The surface this binder covers runs from a helical face, where charged side chains flank nonpolar ones, to a neighboring patch of aromatic residues and loops. It belongs to a RING-type domain-containing protein from sordariomyceta, and the binder is a nanobody. Structures and binding outcomes alike are in silico predictions, not measurements.

Target sequence: MSTCKICSQELIIELDPEDFNEATSSAAGGSSTSVPDDLLLTCGCHFHWQCFLDESPQIVTSLACPSCNRFVGSTSTTLEGAQQLQVLTKYHNEGGIQVDLDVLPLIKEEAYLVANPAARPARAFMTMCSEGDVGGIIELLKAIEEDEDDDEGSMSSAELLRYQDPLDGMKTGLHIAIEKSREEAVWLLLWLASSVPTAAFPAEVSQASQAMGQGRDTARGPDIRGLRDEQERTARDIAATMGNTWAGFLATGLLEV

Starting nanobody: EVQLVESGGRLVRTGGSLRLSCAASGLTDGYYAMSWFRQAPGKEREVVADIRWLSGKAWHADFVKGRFTISRDNAKNTVYLQMNSLKPEDTAVYYCARKDNPYSPRPDHWGQGTQVTVSS

Predicted starting complex, target first:
């Protein structure tokens, strides 16, 4: 009975892009081509996912329902005791029902990318650093280097390696890799974007980095170890708060300019 | 526009193996995830496996873990689902899908599906 508060249509979507010219293997005998698409906010309003996401710029500012204007935000307490904003929803889609789905990170990213479409590679880079995805970082840098002459708005590899995240306290990839304990990513970032002497890298690390075909990029920008987040912390400052996790790096001075 | 074309579905016996392919177009920066979903007759569609395009990092639903493997070939712009030890309950239409944001709660693009039938 409920409908999307933005478009007034049923809380379903059609997944089959049905076209009279499509390849002819019918999707087998009457399987449903529509699925639920029902995002429910705490105010009681229902939306299609895409209809809600299209309102991201307004919602991230107000934390209000785009239909009824009621506040739909809440706070949670992190393990460190800090308050964190969230927008909890119940979402019924083709994968079932997701209760307590926090959509705030998703709409923040969407709103940011609407305003800053050239930043999409930087968002990917930060995610890869957070996850320790060194293979993804290498492939992204190769793709960027192939397109460096393409467009004035494009981010260079040097800029990407030094990107500071406005959605997360102006942290660099090195800050996030340290914070998430991604040692292999930290080694790669130091190799690519710091003045750490090549001889200071363990032989196994330098051999692996050279085998991946990436040269060292220290001449094209500031040493990433010196970059500070909005709290004026370097990645070394964060590492120092993490007990013994980074003790070897701290003892050898690898995180200090 | 992103286009996804599945292939490889067919009839196989219980215990058999099958590899599904999904050719993708419209790829640019690699910041997306690819998934396989399936829908059996009379059931809701369900996620089978997911893979991050650039890294190849994969996730598999518990009901297929150890039997199905998602993978991708960057050079061919193709994602695969290797299906081993097939059971009659694996009979379904299998769909390739893409999330433009890997953390999105739903795919943004869908293929048309390929039928897999497992005979007892």
């Amino acid at each position: 009975m409920s409908t999307c508060k933005i478009c007034s249509q049923e809380l379903i979507i059609e997944l089959d892009p049905e076209d009279f010219n499509e390849a002819t293997s019918s999707a087998a005998g009457g399987s449903s081509t529509s699925v639920p698409d029902d995002l429910l906010l705490t105010c009681g309003c229902h939306f299609h996912w895409q209809c809600f996401l299209d309102e991201s710029p307004q919602i991230v500012t107000s934390l209000a329902c785009p239909s009824c204007n009621r506040f739909v935000g809440s706070t949670s307490t992190t393990l460190e005791g800090a308050q964190q904003l969230q927008v909890l929803t119940k979402y019924h889609n083709e994968g079932g029902i997701q209760v307590d789905l926090d959509v705030l990170p998703l709409i923040k990213e969407e709103a940011y990318l609407v305003a800053n479409p050239a930043a999409r590679p930087a968002r990917a880079f930060m995610t890869m650093c957070s996850e320790g995805d060194v293979g993804g970082i290498i492939e992204l840098l190769k793709a960027i280097e192939e397109d460096e002459d393409d467009d004035e708005g494009s981010m260079s590899s040097a800029e990407l390696l030094r990107y500071q995240d406005p959605l997360d306290g102006m942290k660099t990839g090195l800050h996030i890799a340290i914070e998430k304990s991604r040692e292999e990513a930290v080694w790669l970032l130091l190799w690519l974007a710091s003045s750490v002497p090549t001889a200071a890298f363990p032989a196994e690390v330098s051999q692996a980095s050279q085998a991946m075909g990436q040269g060292r990029d220290t001449a094209r920008g500031p040493d990433i170890r010196g970059l500070r987040d909005e709290q004026e912390r370097t990645a070394r400052d964060i590492a120092a708060t993490m007990g013994n996790t980074w003790a070897g790096f701290l003892a050898t001075g690898l995180l200090e300019v | 526009e992103v286009q996804l074309v599945e292939s490889g579905g067919r009839l196989v016996r219980t215990g058999g193996s099958l590899r599904l392919s999904c050719a993708a177009s419209g790829l640019t920066d690699g910041y997306y995830a690819m998934s396989w979903f399936r829908q059996a007759p009379g059931k809701e569609r369900e996620v089978v496996a997911d893979i991050r395009w650039l890294s190849g990092k994969a996730w598999h639903a518990d009901f297929v873990k150890g039997r199905f493997t998602i993978s991708r070939d960057n050079a061919k712009n193709t994602v695969y689902l290797q299906m081993n030890s097939l059971k009659p309950e694996d009979t379904a239409v299998y769909y390739c899908a893409r999330k433009d944001n890997p953390y999105s709660p739903r795919p943004d693009h869908w293929g048309q599906g390929t039928q897999v039938t497992v005979s007892s």

Numbering is sequential along each chain, and residues belong to the binder unless marked as the target's.

## Round 1

Do D29N and D100L strengthen binding? No, predicted binding gets far weaker, and the starting design stays.

D29 in CDR1 forms a salt bridge with target R120, to which D100 in CDR3 makes a backbone hydrogen bond. The variant cannot be placed reliably, but removing two negative charges near that arginine is a plausible cause.

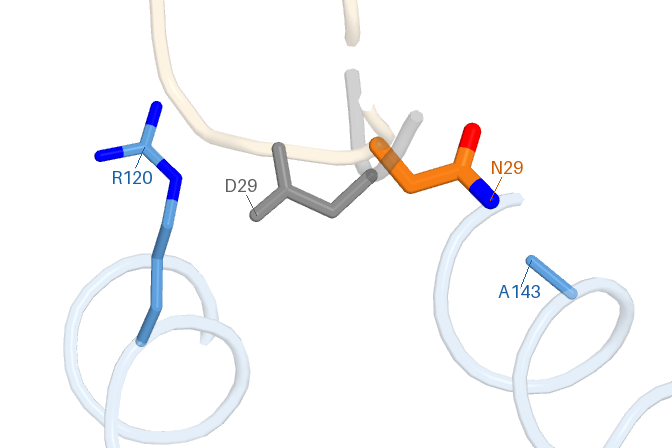
D29N is overlaid on the earlier pose near target R120 and A143, with the old side chain gray, the new orange and target residues blue. Here and below, any dashes link polar atoms that lie close in one sampled model; the text counts only contacts that most of the models share.

## Round 2

Would L54K and Y103L hurt how the binder sticks? Yes, they are predicted to hurt badly.

L54 in CDR2 rests against target M128, E139 and L140, while Y103 in CDR3 hydrogen-bonds to target E131. No dependable pose emerges. Lysine brings charge to a partly nonpolar patch and leucine lacks tyrosine's hydroxyl, so either could contribute.

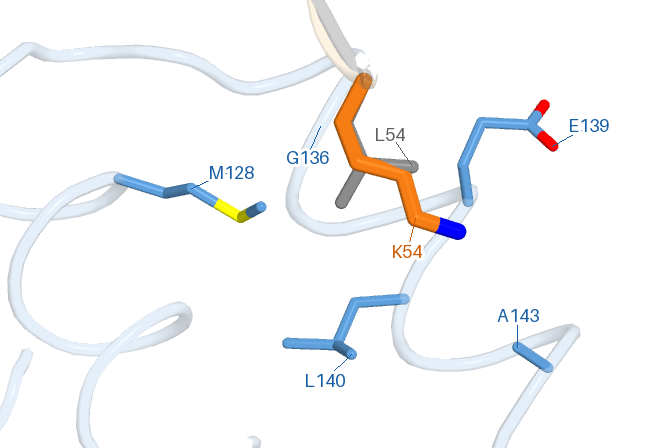
L54K is overlaid on the earlier pose beside target M128, E139 and L140.

## Round 3

Which binds more strongly, the G30K, L54F variant or the starting design? The variant is predicted to be stronger and becomes the best design so far.

F54 keeps leucine's contacts and reaches target A143, which K30 also grazes where glycine had no steady partner. Y31 trades target T127 for P121 and L140. Broader nonpolar contact may help, though neither substitution is tested alone.

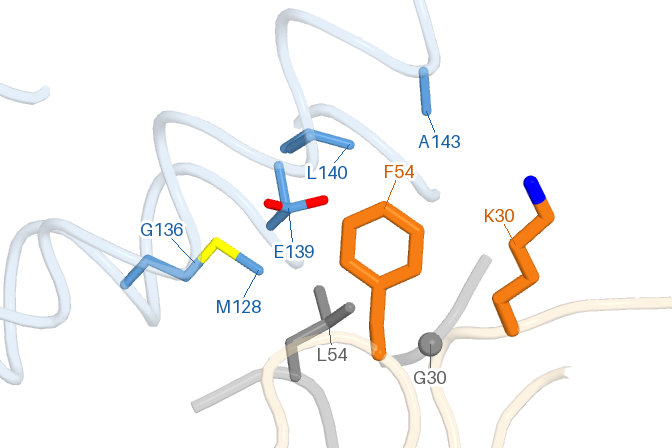
L54F and G30K appear with target M128, E139, L140 and A143.

## Round 4

Does the P102F, P107A variant bind more tightly than the best design so far? No, it is modelled to bind less tightly.

In CDR3, F102 meets target A124 and T127 where proline had no steady contact, and A107 turns a glancing touch on target E94 into a backbone hydrogen bond. However, the pose shifts, and D29 and Y31 lose their bonds to target R120, perhaps outweighing those gains.

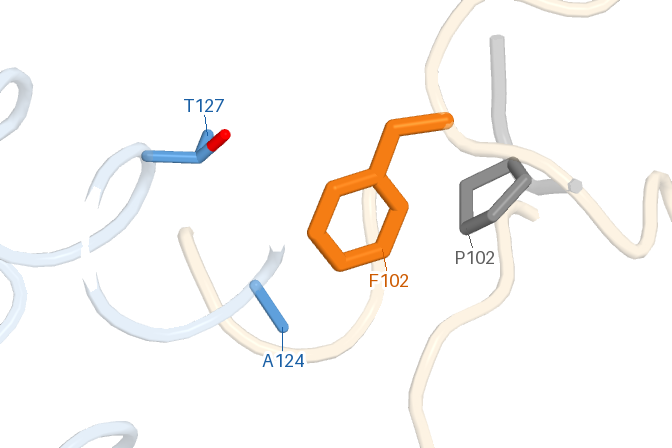
P102F appears with target A124 and T127.

## Round 5

Assume N101H and P107A are introduced. Is binding predicted to drop? Yes, it is.

N101 in CDR3 only brushes target L106, and histidine instead brushes target E109, E110, L113 and R120. A107 again bonds to target E94, but the D29 salt bridge and Y31 backbone bond to target R120 again disappear, a likely cost.

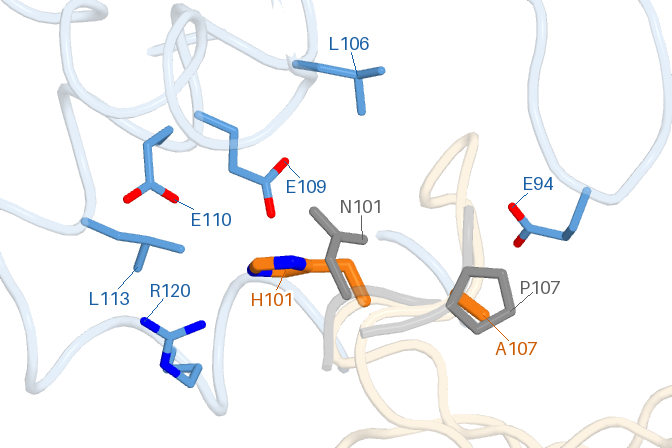
N101H and P107A appear with target E94, E109, E110, L113 and R120.

## Round 6

Is the F54L, P102D, Y103D variant an upgrade or a downgrade? It is a predicted downgrade.

The pose shifts, leaving L54 against only target L140. D102 scarcely reaches target T127, and D103 loses tyrosine's contacts with target T127 and E131. Two new carboxylates may be unwelcome near the target's glutamates.

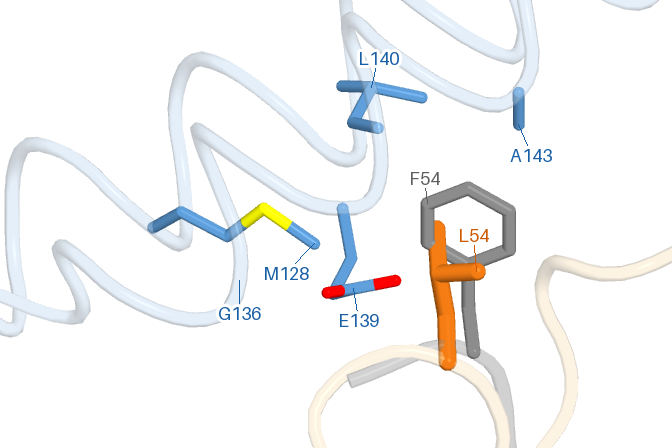
F54L appears with target M128, E139, L140 and A143.

## Round 7

Do S55G, D100S and S104N strengthen binding? No, computed binding gets weaker.

Position 55 in CDR2 swaps a hydrogen bond to target D133 for a backbone bond to target E139. N104 bonds to target W49, which serine only skimmed. S100 keeps its backbone bond to target R120, but D29 and Y31 lose their bonds to that arginine, and the gains apparently cannot compensate.

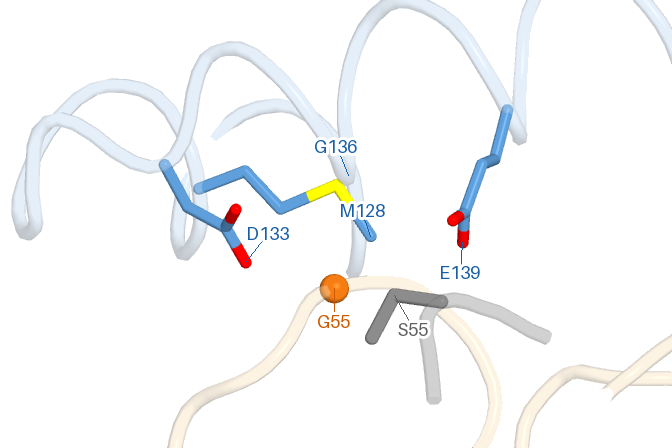
S55G appears with target D133 and E139.

## Round 8

Would Y31E, N101D and P105D hurt binding? Yes, the predicted loss is large.

Y31 in CDR1 lies against target R120, P121, A124 and L140, and P105 in CDR3 nestles among target W49, Y91, L101 and L106. N101 makes little contact. The variant has no trustworthy pose, but carboxylates probably suit these largely nonpolar sites poorly.

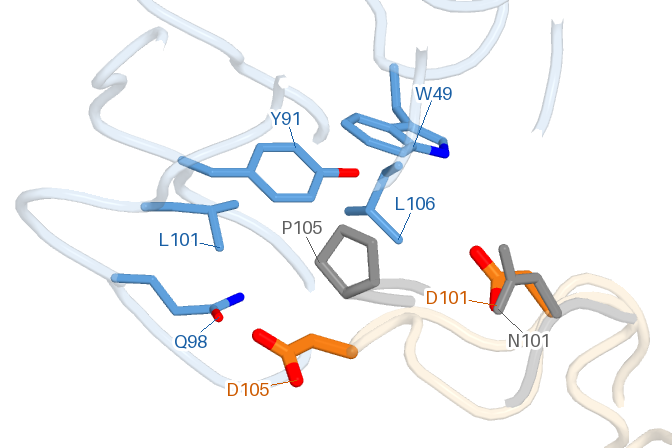
P105D and N101D are overlaid on the earlier pose near target W49, Y91, L101 and L106.

## Round 9

Which binds more strongly, the F54L, Y103N, P107A variant or the best design so far? The variant is predicted to be stronger, and all three substitutions carry forward.

L54 gives up target M128 and A143. N103 hydrogen-bonds to target T127, replacing tyrosine's bond to target E131. A107 makes its backbone bond to target E94, which framework F37 now contacts too. Unlike in rounds 4 and 5, the bonds to target R120 survive, which may let the gains count.

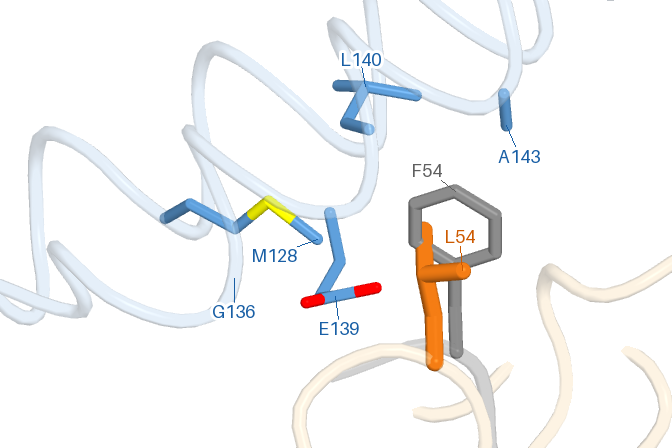
F54L is shown beside target M128, E139, L140 and A143.

## Round 10

Does the Y31G, R52G variant bind more tightly than the best design so far? No, it is expected to bind far less tightly.

The glycines remove the ring lying against target R120, P121 and L140 and a CDR2 salt bridge to target E131. No reliable pose results. Either loss, or added loop flexibility, could be responsible.

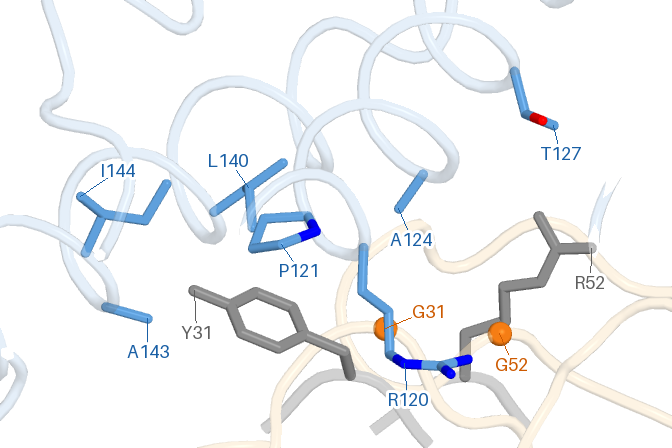
Y31G and R52G are shown with target R120, P121 and L140.

## Round 11

Assume K57Y, P105H and R106N are introduced. Is binding predicted to drop? Yes, sharply.

K57 in CDR2 pairs with target E131, P105 fits against target W49 and Y91, and R106 also leans on target W49. The variant's placement is uncertain. Tyrosine cannot keep the salt bridge, and histidine may fit poorly where compact, rigid proline sits.

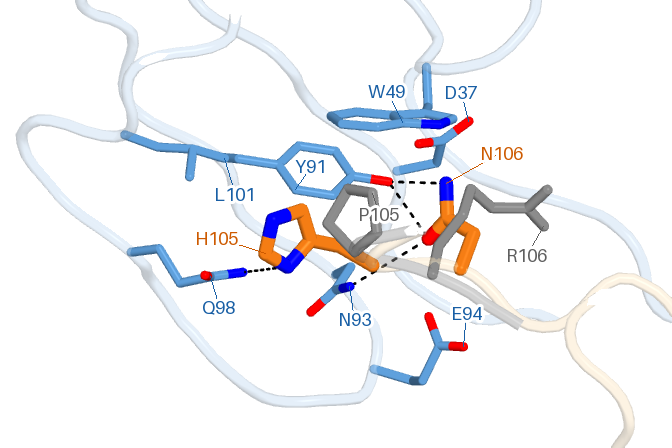
P105H and R106N appear with target W49, Y91, N93 and E94.

## Round 12

Is the Y31R, L54T variant an upgrade or a downgrade? It is modelled as a downgrade.

In a shifted pose, R31 leaves tyrosine's site and pairs with target E109, but sits near the like charge of target R123. T54 exchanges target E139 and L140 for M128, E131 and D133. D29 loses its salt bridge to target R120, suggesting that the new contacts displace more useful ones.

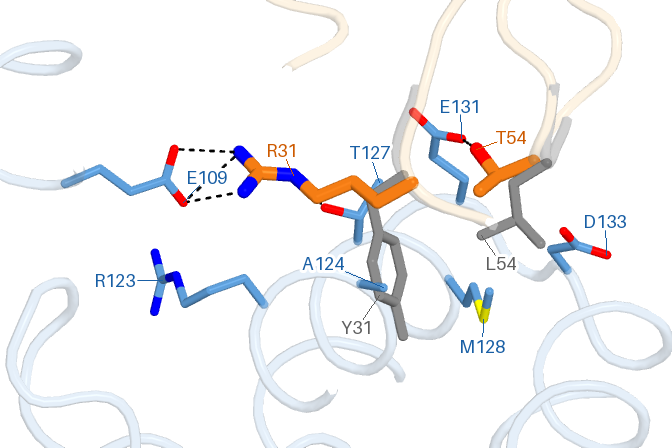
Y31R and L54T appear with target E109, R123 and E131, with the old binder overlaid on the new pose.

## Round 13

Do D29Y and L54R strengthen binding? No, predicted binding weakens.

Y29 trades the salt bridge to target R120 for contact with target L140 and A143. R54 lies along target G136 and E139, giving up target L140. Y31 also lets go of target R120 and P121, so a loosened hold on that arginine is again a plausible explanation.

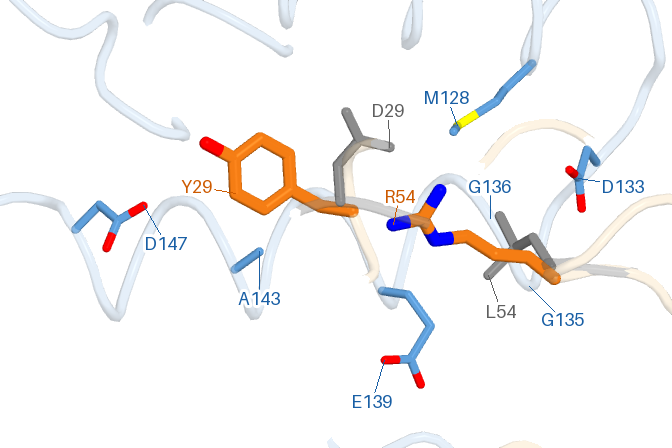
L54R and D29Y appear with target G136, E139 and A143, with the old binder overlaid on the new pose.

## Round 14

Would Y31A and N103Y hurt how the binder sticks? Yes, they are predicted to hurt greatly.

Alanine removes the ring against target R120, P121 and L140, while tyrosine replaces the asparagine bonded to target T127. The pose is unresolved. Because earlier designs accommodate Y103, suspicion falls on Y31A, although it is not isolated.

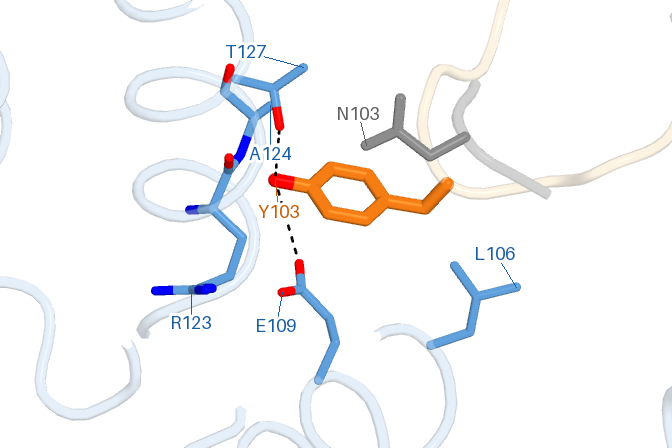
N103Y appears with target L106, E109 and T127.

## Round 15

Which binds more strongly, the N101H, P102F variant or the best design so far? The variant is predicted to be far stronger, and both substitutions are kept.

H101 replaces a hydrogen bond to target E109 with packing against target E109, E110 and L113. F102 covers target A124, T127 and M128, where proline made no steady contact. D100 gains a salt bridge to target R120 and N103 a hydrogen bond to target E109, although S55 and K57 lose hydrogen bonds.

Each substitution appears in a losing variant in round 4 or 5. Their pairing, or the surroundings now provided by L54 and N103, may let the rings settle without disturbing the hold on target R120.

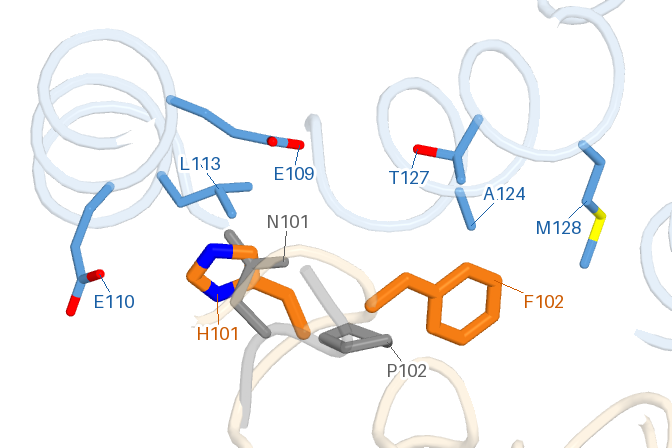
N101H and P102F appear with target E109, E110, L113, A124, T127 and M128.

## Round 16

Does the D29G, F102W, R106H variant bind more tightly than the best design so far? No, it is computed to bind far less tightly.

W102 loses target T127, while H106 stays against target W49 and adds a hydrogen bond to target Y91. G29 forfeits the salt bridge to target R120, and Y31 and D100 lose their bonds to it too, probably the main cost.

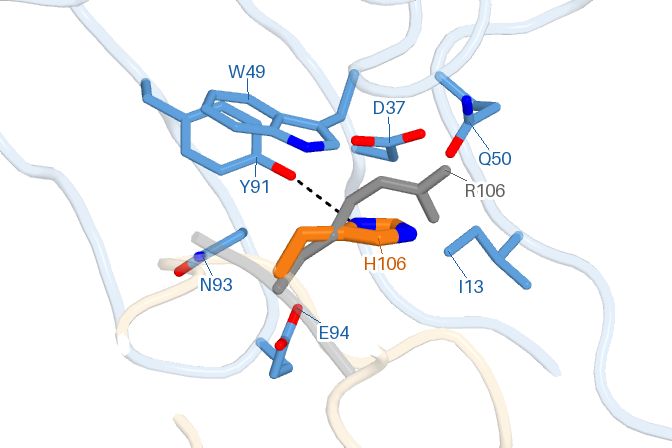
R106H appears with target W49, Y91 and E94.

## What this target wants

The best design overall comes from round 15. It carries G30K, N101H, P102F, Y103N and P107A, has a confidently modelled interface, and is predicted to bind far better than the start.

Final nanobody: EVQLVESGGRLVRTGGSLRLSCAASGLTDKYYAMSWFRQAPGKEREVVADIRWLSGKAWHADFVKGRFTISRDNAKNTVYLQMNSLKPEDTAVYYCARKDHFNSPRADHWGQGTQVTVSS

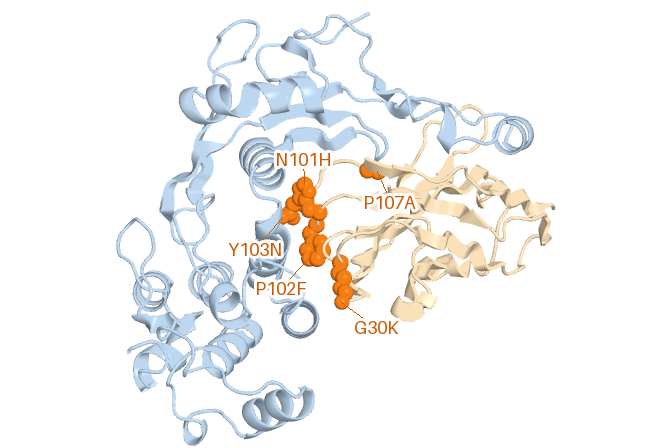
The whole final complex shows the target pale blue, the binder pale orange and side chains that differ from the start as orange spheres.

The predictions favor surrounding target R120 with acidic side chains at binder positions 29 and 100 and an aromatic ring at 31. In CDR3, they favor rings at 101 and 102 together against the target's helical face, a small, neutral hydrogen-bonding residue at 103, and proline at 105 against target W49 and Y91. A107, F37 and W110 gather around target E94. In CDR2, the favored designs keep a nonpolar residue at 54 beside target L140 and positive charges at 52 and 57 for target E131.

The predictions disfavor shrinking Y31, adding carboxylates along positions 101 to 105, and gaining contacts at the expense of bonds to target R120. Since every round changes several residues, these preferences describe combinations, and a substitution that loses in one setting can belong to a winner in another.